Helix and Loop Substitutions on a Cupin Surface: Worked Problems

A tryptophan, W, stands out at this binding site, flanked by F and Y in an exposed loop of the target. The target is a bacterial cupin type-2 domain-containing protein, and the binder is a 65-residue miniprotein. Structures and binding outcomes alike are computed predictions, with no experiment behind them.

Target sequence: MDPKHGNLFADVPVGAPDEIFQPLLERKGLKIERIISNGQASPPGFWYDSPQDEWVMVVSGSAGIECEGDTAPRVMRPGDWLHVPAHCRHRVAWTDGGEPTVWLAVHCDAA

Starting binder: RRERIRELVDELAEKEPALAEEFREIAADPGLSAMEKAQEIQETANEYKSDDWSLVQQIIAIALQ

The aromatic trio is F46, W47 and Y48 of the target. In the starting model, binder helices 3 and 4 cover this loop: M35, A38, Q39, I60 and L64 lie against F46, while W53 rests on S50, P51 and Q52. Charged binder residues reach target strands nearby. The starting binder is the first baseline, and each variant is compared with the baseline of its moment.

1. Problem: The baseline has K at position 15, in helix 1 of the binder. What does the K to N substitution at position 15 do?
Solution: The modelled interaction stays about the same, so the baseline is kept. K15 forms a salt bridge with target E26, while N15 has no steady partner. Neutral N cannot replace that charge pair, which suggests the pair adds little here.

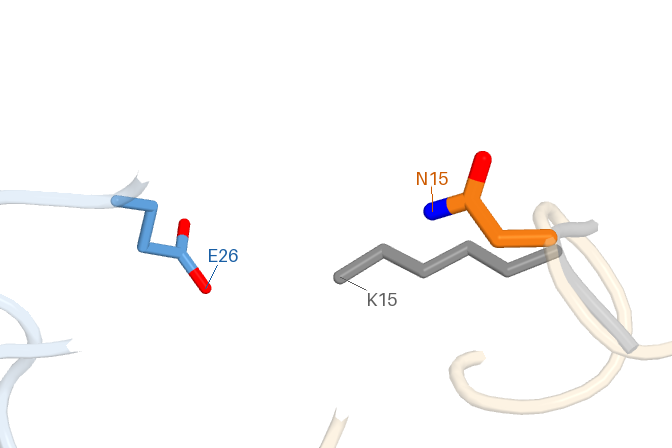
Close-up of K to N at position 15, with the old side chain gray, the new one orange and target residue E26 blue. Here and below, any dashes link polar atoms that lie close in one sampled model; the text goes by what most predictions agree on, which may be fewer bonds.

2. Problem: Position 42 lies in helix 3 of the binder. How does the variant with Q to N at position 42 compare?
Solution: It is expected to be a much stronger binder, and it becomes the new baseline. Q42 hydrogen-bonds to the backbone of target W47 and D49 and touches Y48 and D49; N42 keeps only its D49 contacts. Binder W53 gains contact with Y48 but loses a hydrogen bond to S50. Perhaps the shorter amide fits better, though the contact list alone doesn't explain so large a gain.

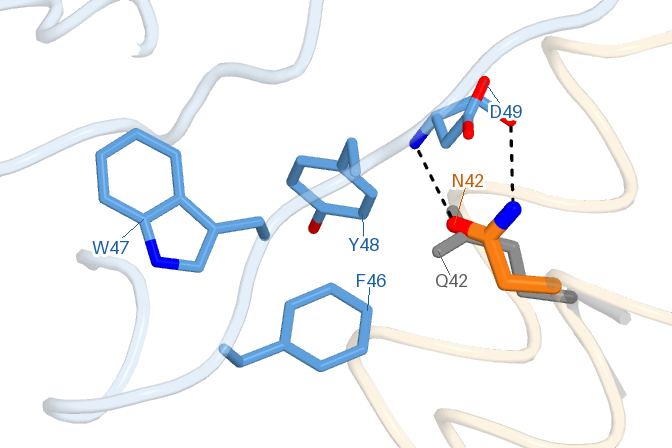
Close-up of Q to N at position 42, with target residues F46, W47, Y48 and D49.

3. Problem: Position 51 is in the loop between binder helices 3 and 4. With N42 in place, what follows from D to H at position 51?
Solution: The variant is superior by the score, and H51 joins N42 in the baseline. D51 sits near the like-charged D109 of the target; H51 instead hydrogen-bonds to D109 and lies against K28 and D109. The binder's backbone hydrogen bond to Q52 survives, and N46 gains contact with H87. Relief of the repulsion between two acids is a likely reason.

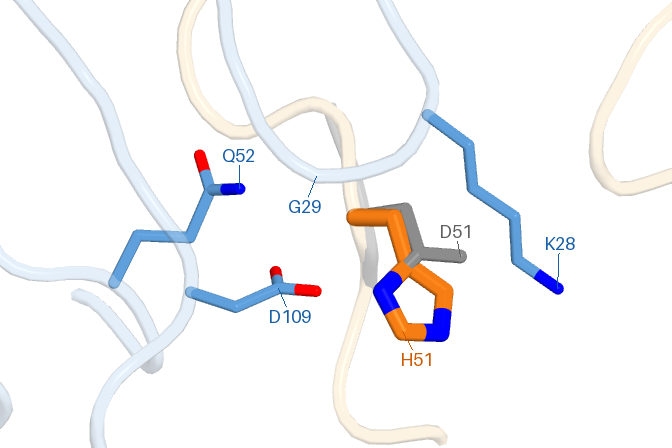
Close-up of D to H at position 51, with target residues K28, G29, Q52 and D109.

4. Problem: Position 57 is in helix 4 of the binder. What is the effect of Q to K at position 57?
Solution: No real change is predicted, and the baseline stands. K57 still rests on target F21 and Y48 and adds a salt bridge with E54, while binder N46 loses contact with H87. The new charge pair seems to bring little net benefit.

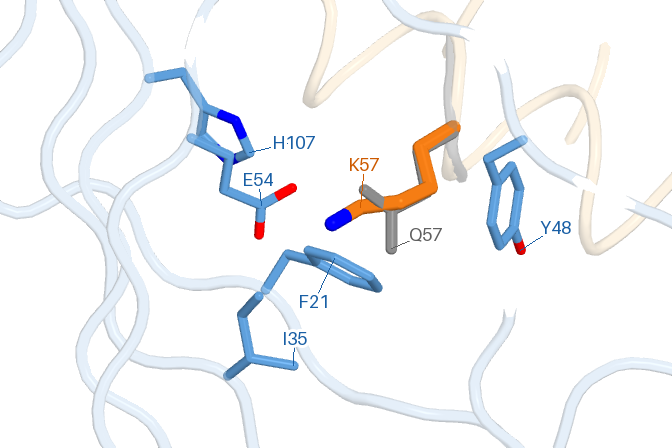
Close-up of Q to K at position 57, with target residues F21, I35, Y48, E54 and H107.

5. Problem: Position 50 belongs to the same binder loop as H51. How does S to D at position 50 fare?
Solution: The substitution is expected to hurt badly, so it is dropped. S50 only grazes target P51, Q52 and D109, and D50 has no steady contact. Binder N46 loses P51 and H87, although R1 gains a salt bridge with D18, W53 a hydrogen bond to S50 of the target, and S54 contact with H107. A likely cause is the added negative charge near acidic D109.

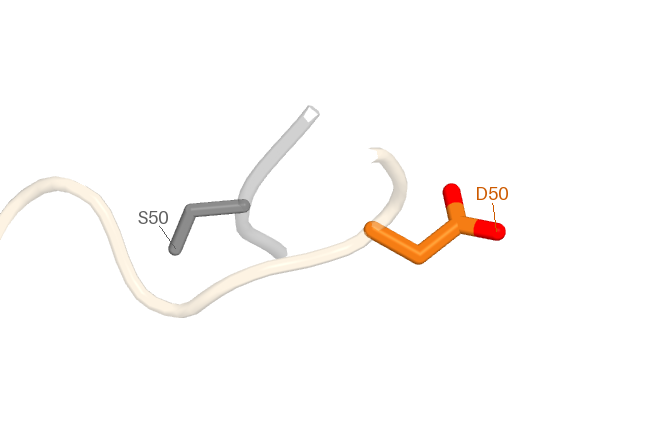
Close-up of S to D at position 50, with the old binder laid onto the new pose and no target residue close enough to be drawn.

6. Problem: Position 53 sits in helix 4 of the binder. What happens with W to F at position 53?
Solution: The variant scores level with the baseline, which is retained. F53 still lies against target Y48, S50 and P51 and keeps its backbone hydrogen bond to Q52, losing only the side-chain contact there. Elsewhere N46 loses P51 and H87, Q65 loses its hydrogen bond to D18, and S54 gains H107. A smaller aromatic ring apparently does much the same job.

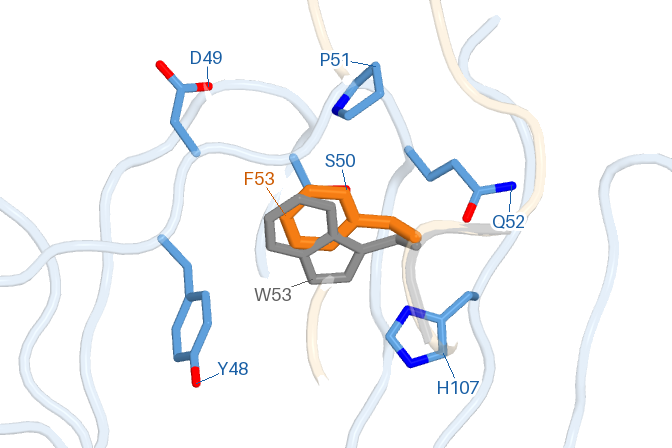
Close-up of W to F at position 53, with target residues Y48, D49, S50, P51, Q52 and H107.

7. Problem: Return to position 57 in helix 4. What does Q to I at position 57 do to the prediction?
Solution: The modelled interaction gets weaker, and the baseline keeps Q57. I57 touches the same target residues, F21 and Y48, and the only listed loss is binder N46's contact with H87. Since the local contacts are unchanged, they don't explain the drop; the loss of a polar side chain may matter.

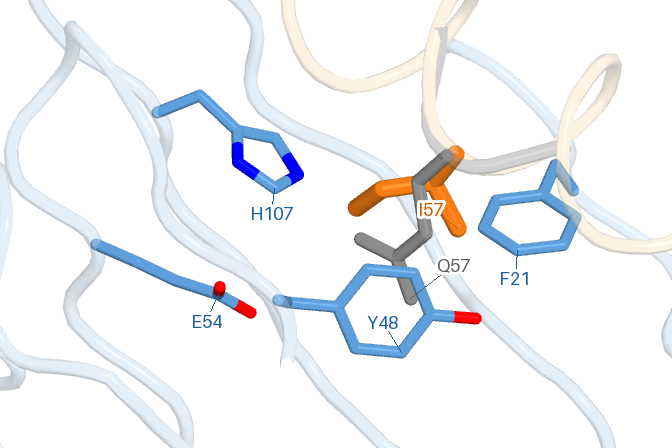
Close-up of Q to I at position 57, with target residues F21, Y48, E54 and H107.

8. Problem: Suppose position 57 instead carries a long, flexible, nonpolar side chain. How does Q to M at position 57 compare?
Solution: This variant is inferior by a wide margin and is set aside. M57 keeps Y48 but exchanges target F21 for F46. Binder N42 loses its side-chain contact with D49, and N46 loses H87. As with I57, giving up polarity is a plausible cause.

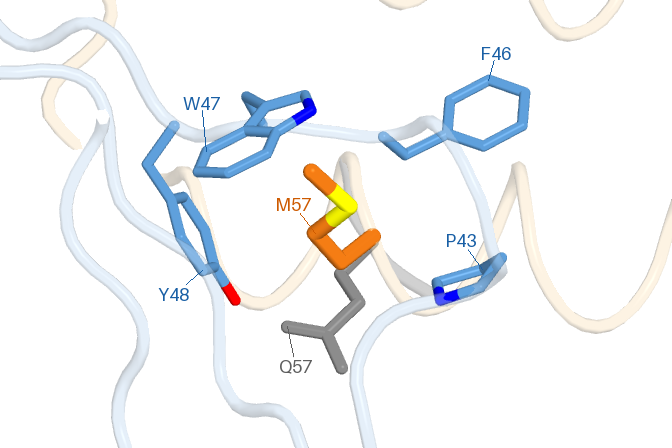
Close-up of Q to M at position 57, with the old binder laid onto the new pose and target residues P43, F46, W47 and Y48.

9. Problem: Position 42 in helix 3 now holds N. What does N to G at position 42 do?
Solution: A much weaker binder is expected, and N42 stays. The hydrogen bond from N42 to the backbone of target D49 disappears along with every other steady contact at this position, and binder N46 loses H87. Glycine has no side chain to supply them, and it may also loosen the helix.

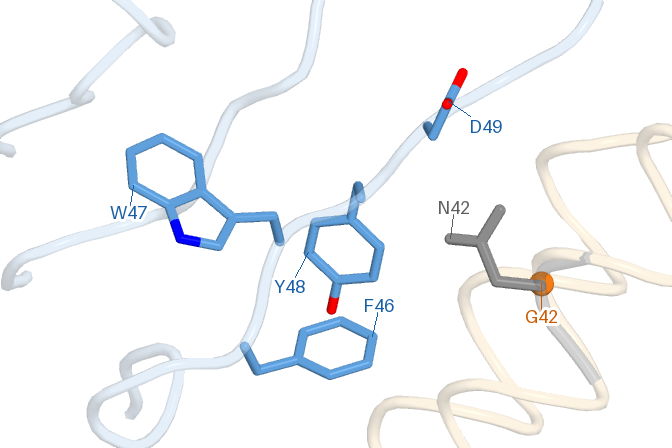
Close-up of N to G at position 42, with target residues F46, W47, Y48 and D49.

10. Problem: Position 53 in helix 4 can also take a branched, non-aromatic residue. What follows from W to I at position 53?
Solution: The substitution is expected to hurt severely; W53 remains. I53 still meets target S50, P51 and Q52 and keeps the backbone hydrogen bond to Q52, but it loses Y48. Binder N42 gains a hydrogen bond to the backbone of W47, and S54 gains H107, yet neither offsets the drop. F53 held both Y48 and its score, so the missing aromatic ring is a reasonable suspect.

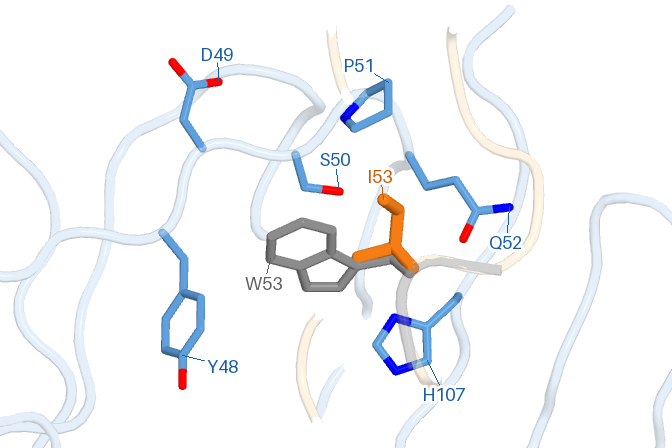
Close-up of W to I at position 53, with target residues Y48, D49, S50, P51, Q52 and H107.

11. Problem: Alanine is small but friendly to helices. What is the result of N to A at position 42?
Solution: The modelled interaction becomes far weaker, so N42 is kept. A42 merely grazes target D49 and makes no hydrogen bond. Binder R1 gains a salt bridge with D18 and M35 gains P43, while A38 loses F46. Because A suits helices and G does not, yet both fail, the lost amide looks like the shared cause.

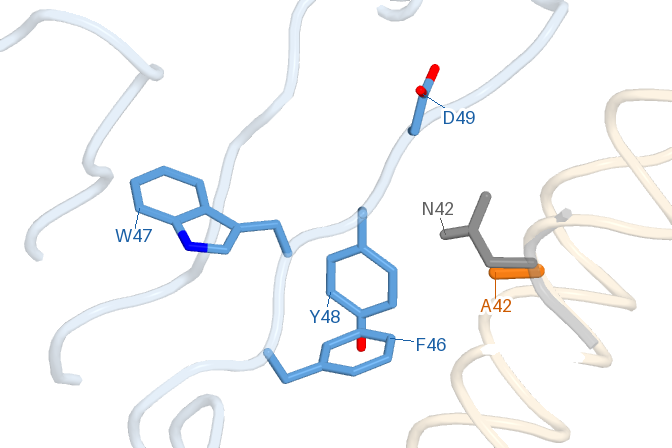
Close-up of N to A at position 42, with target residues F46, W47, Y48 and D49.

12. Problem: Position 64 is near the end of helix 4 of the binder. How does L to W at position 64 turn out?
Solution: It is predicted to be a weaker binder, and L64 stays. L64 rests on target P43 and F46; W64 has no steady contact with either, and binder Q65 loses its hydrogen bond to D18. The large ring system probably doesn't fit the space that L fills.

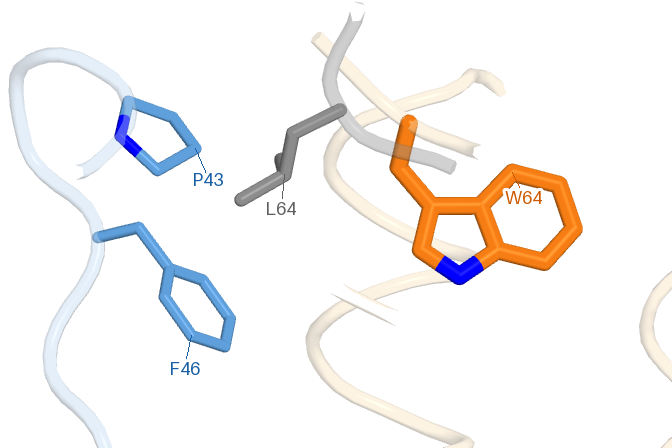
Close-up of L to W at position 64, with target residues P43 and F46.

13. Problem: Position 38 lies in helix 3 of the binder. What does A to I at position 38 bring?
Solution: The score falls steeply, and A38 is retained. I38 still lies against target F46, but binder residues M35 and Q39 both lose their contact with that ring. The added bulk may crowd its neighbours away.

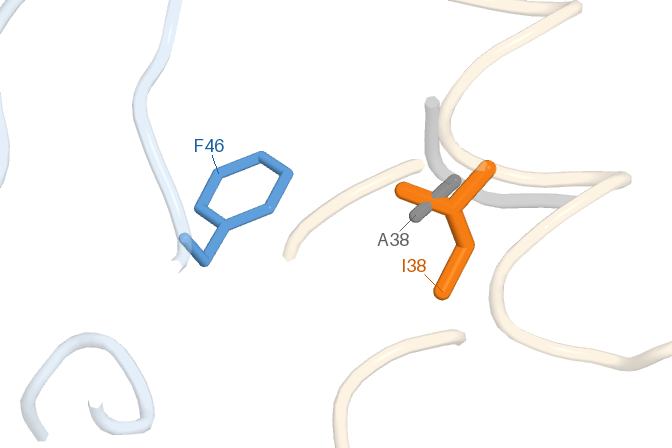
Close-up of A to I at position 38, with target residue F46.

14. Problem: Position 61 is in helix 4 of the binder. What is the effect of A to L at position 61?
Solution: The two designs are predicted to be equivalent, so the baseline carries on. A61 only brushes target Y48, whereas L61 reaches F21. Binder S54 gains H107 as I60 loses Y48, so contacts gained and lost may roughly cancel.

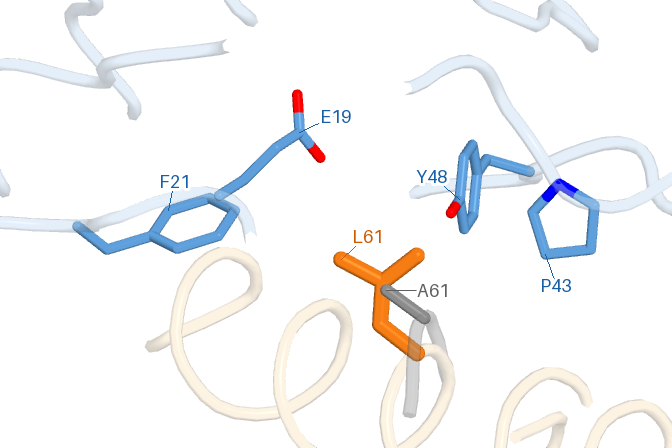
Close-up of A to L at position 61, with target residues E19, F21, P43 and Y48.

15. Problem: The loop residue at position 51 is now H. What happens with H to L at position 51?
Solution: The variant is expected to bind much more weakly, and H51 is kept. L51 loses target K28, the hydrogen bond to D109 and the backbone hydrogen bond to Q52, and only grazes P51 and Q52. Binder N46 loses P51 and H87. A nonpolar side chain cannot hydrogen-bond to acidic D109, which probably contributes.

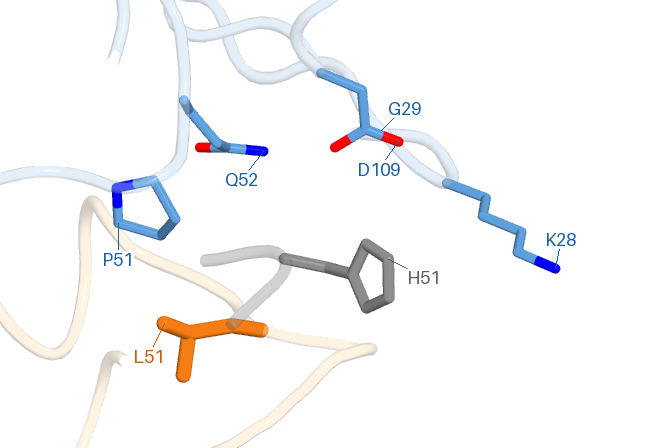
Close-up of H to L at position 51, with target residues K28, G29, P51, Q52 and D109.

16. Problem: Position 64 in helix 4 can also take a slightly smaller nonpolar residue. How does L to V at position 64 compare?
Solution: Nothing much changes by the score, and L64 remains. V64 keeps target P43 but loses F46, and binder N46 loses H87. A compact nonpolar side chain seems sufficient here, whereas bulky W is not.

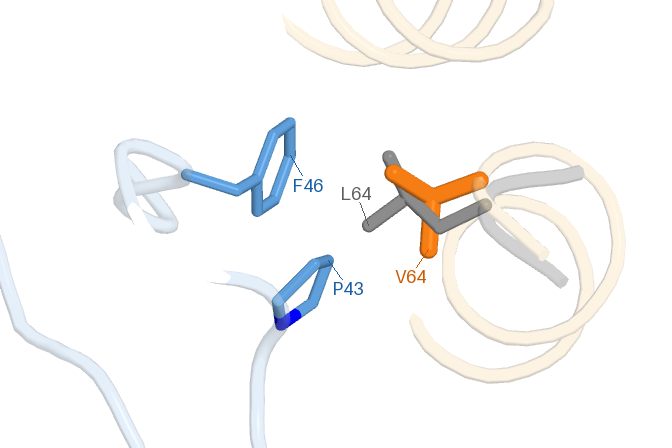
Close-up of L to V at position 64, with target residues P43 and F46.

17. Problem: Position 46 sits in helix 3 of the binder. What does N to M at position 46 do?
Solution: The substitution is expected to hurt, so N46 stays. N46 hydrogen-bonds to the backbone of target D49 and touches P51 and H87; M46 only rests against D49. Binder M35 gains P43, and Q65 loses its hydrogen bond to D18. M cannot replace the amide's hydrogen bond, a likely reason for the drop.

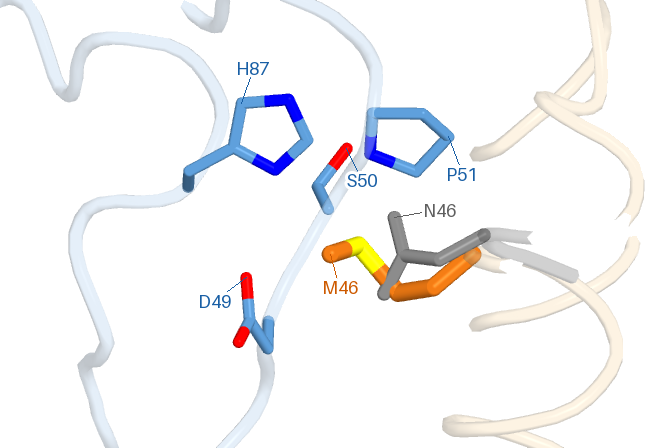
Close-up of N to M at position 46, with target residues D49, S50, P51 and H87.

The overall best is therefore the baseline carrying N42 and H51, predicted to bind far more strongly than the starting design.

Final binder: RRERIRELVDELAEKEPALAEEFREIAADPGLSAMEKAQEINETANEYKSHDWSLVQQIIAIALQ

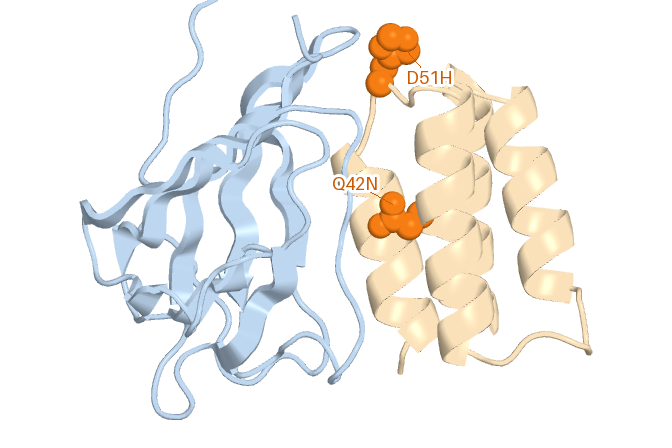
The whole final complex, with the target pale blue, the binder pale orange and the side chains that differ from the start as orange spheres.

What this target wants from a binder, as far as the predictions go, is polar side chains beside its aromatic loop and aromatic or compact nonpolar ones on it. Position 42 favors N: Q is weaker, and G and A are much weaker. N46 also reaches the D49 backbone, and M is a poor substitute. Position 53 favors an aromatic, W or F, over I. Position 57 accepts Q or K but not I or M. Position 64 suits L or V rather than W, and position 38 favors small A over I beside F46.

Near acidic D109, the predictions favor H at position 51 over D or L, and disfavor adding an acid at position 50. Positions 15 and 61 look tolerant, each on the strength of a single substitution. M35 and I60 also touch the aromatic loop, but they are never varied, so their needs remain open.

Contact lists deserve caution too. The contact between N46 and H87 disappears in variants that hold level as well as in ones that fall, so its loss alone doesn't forecast a weaker design.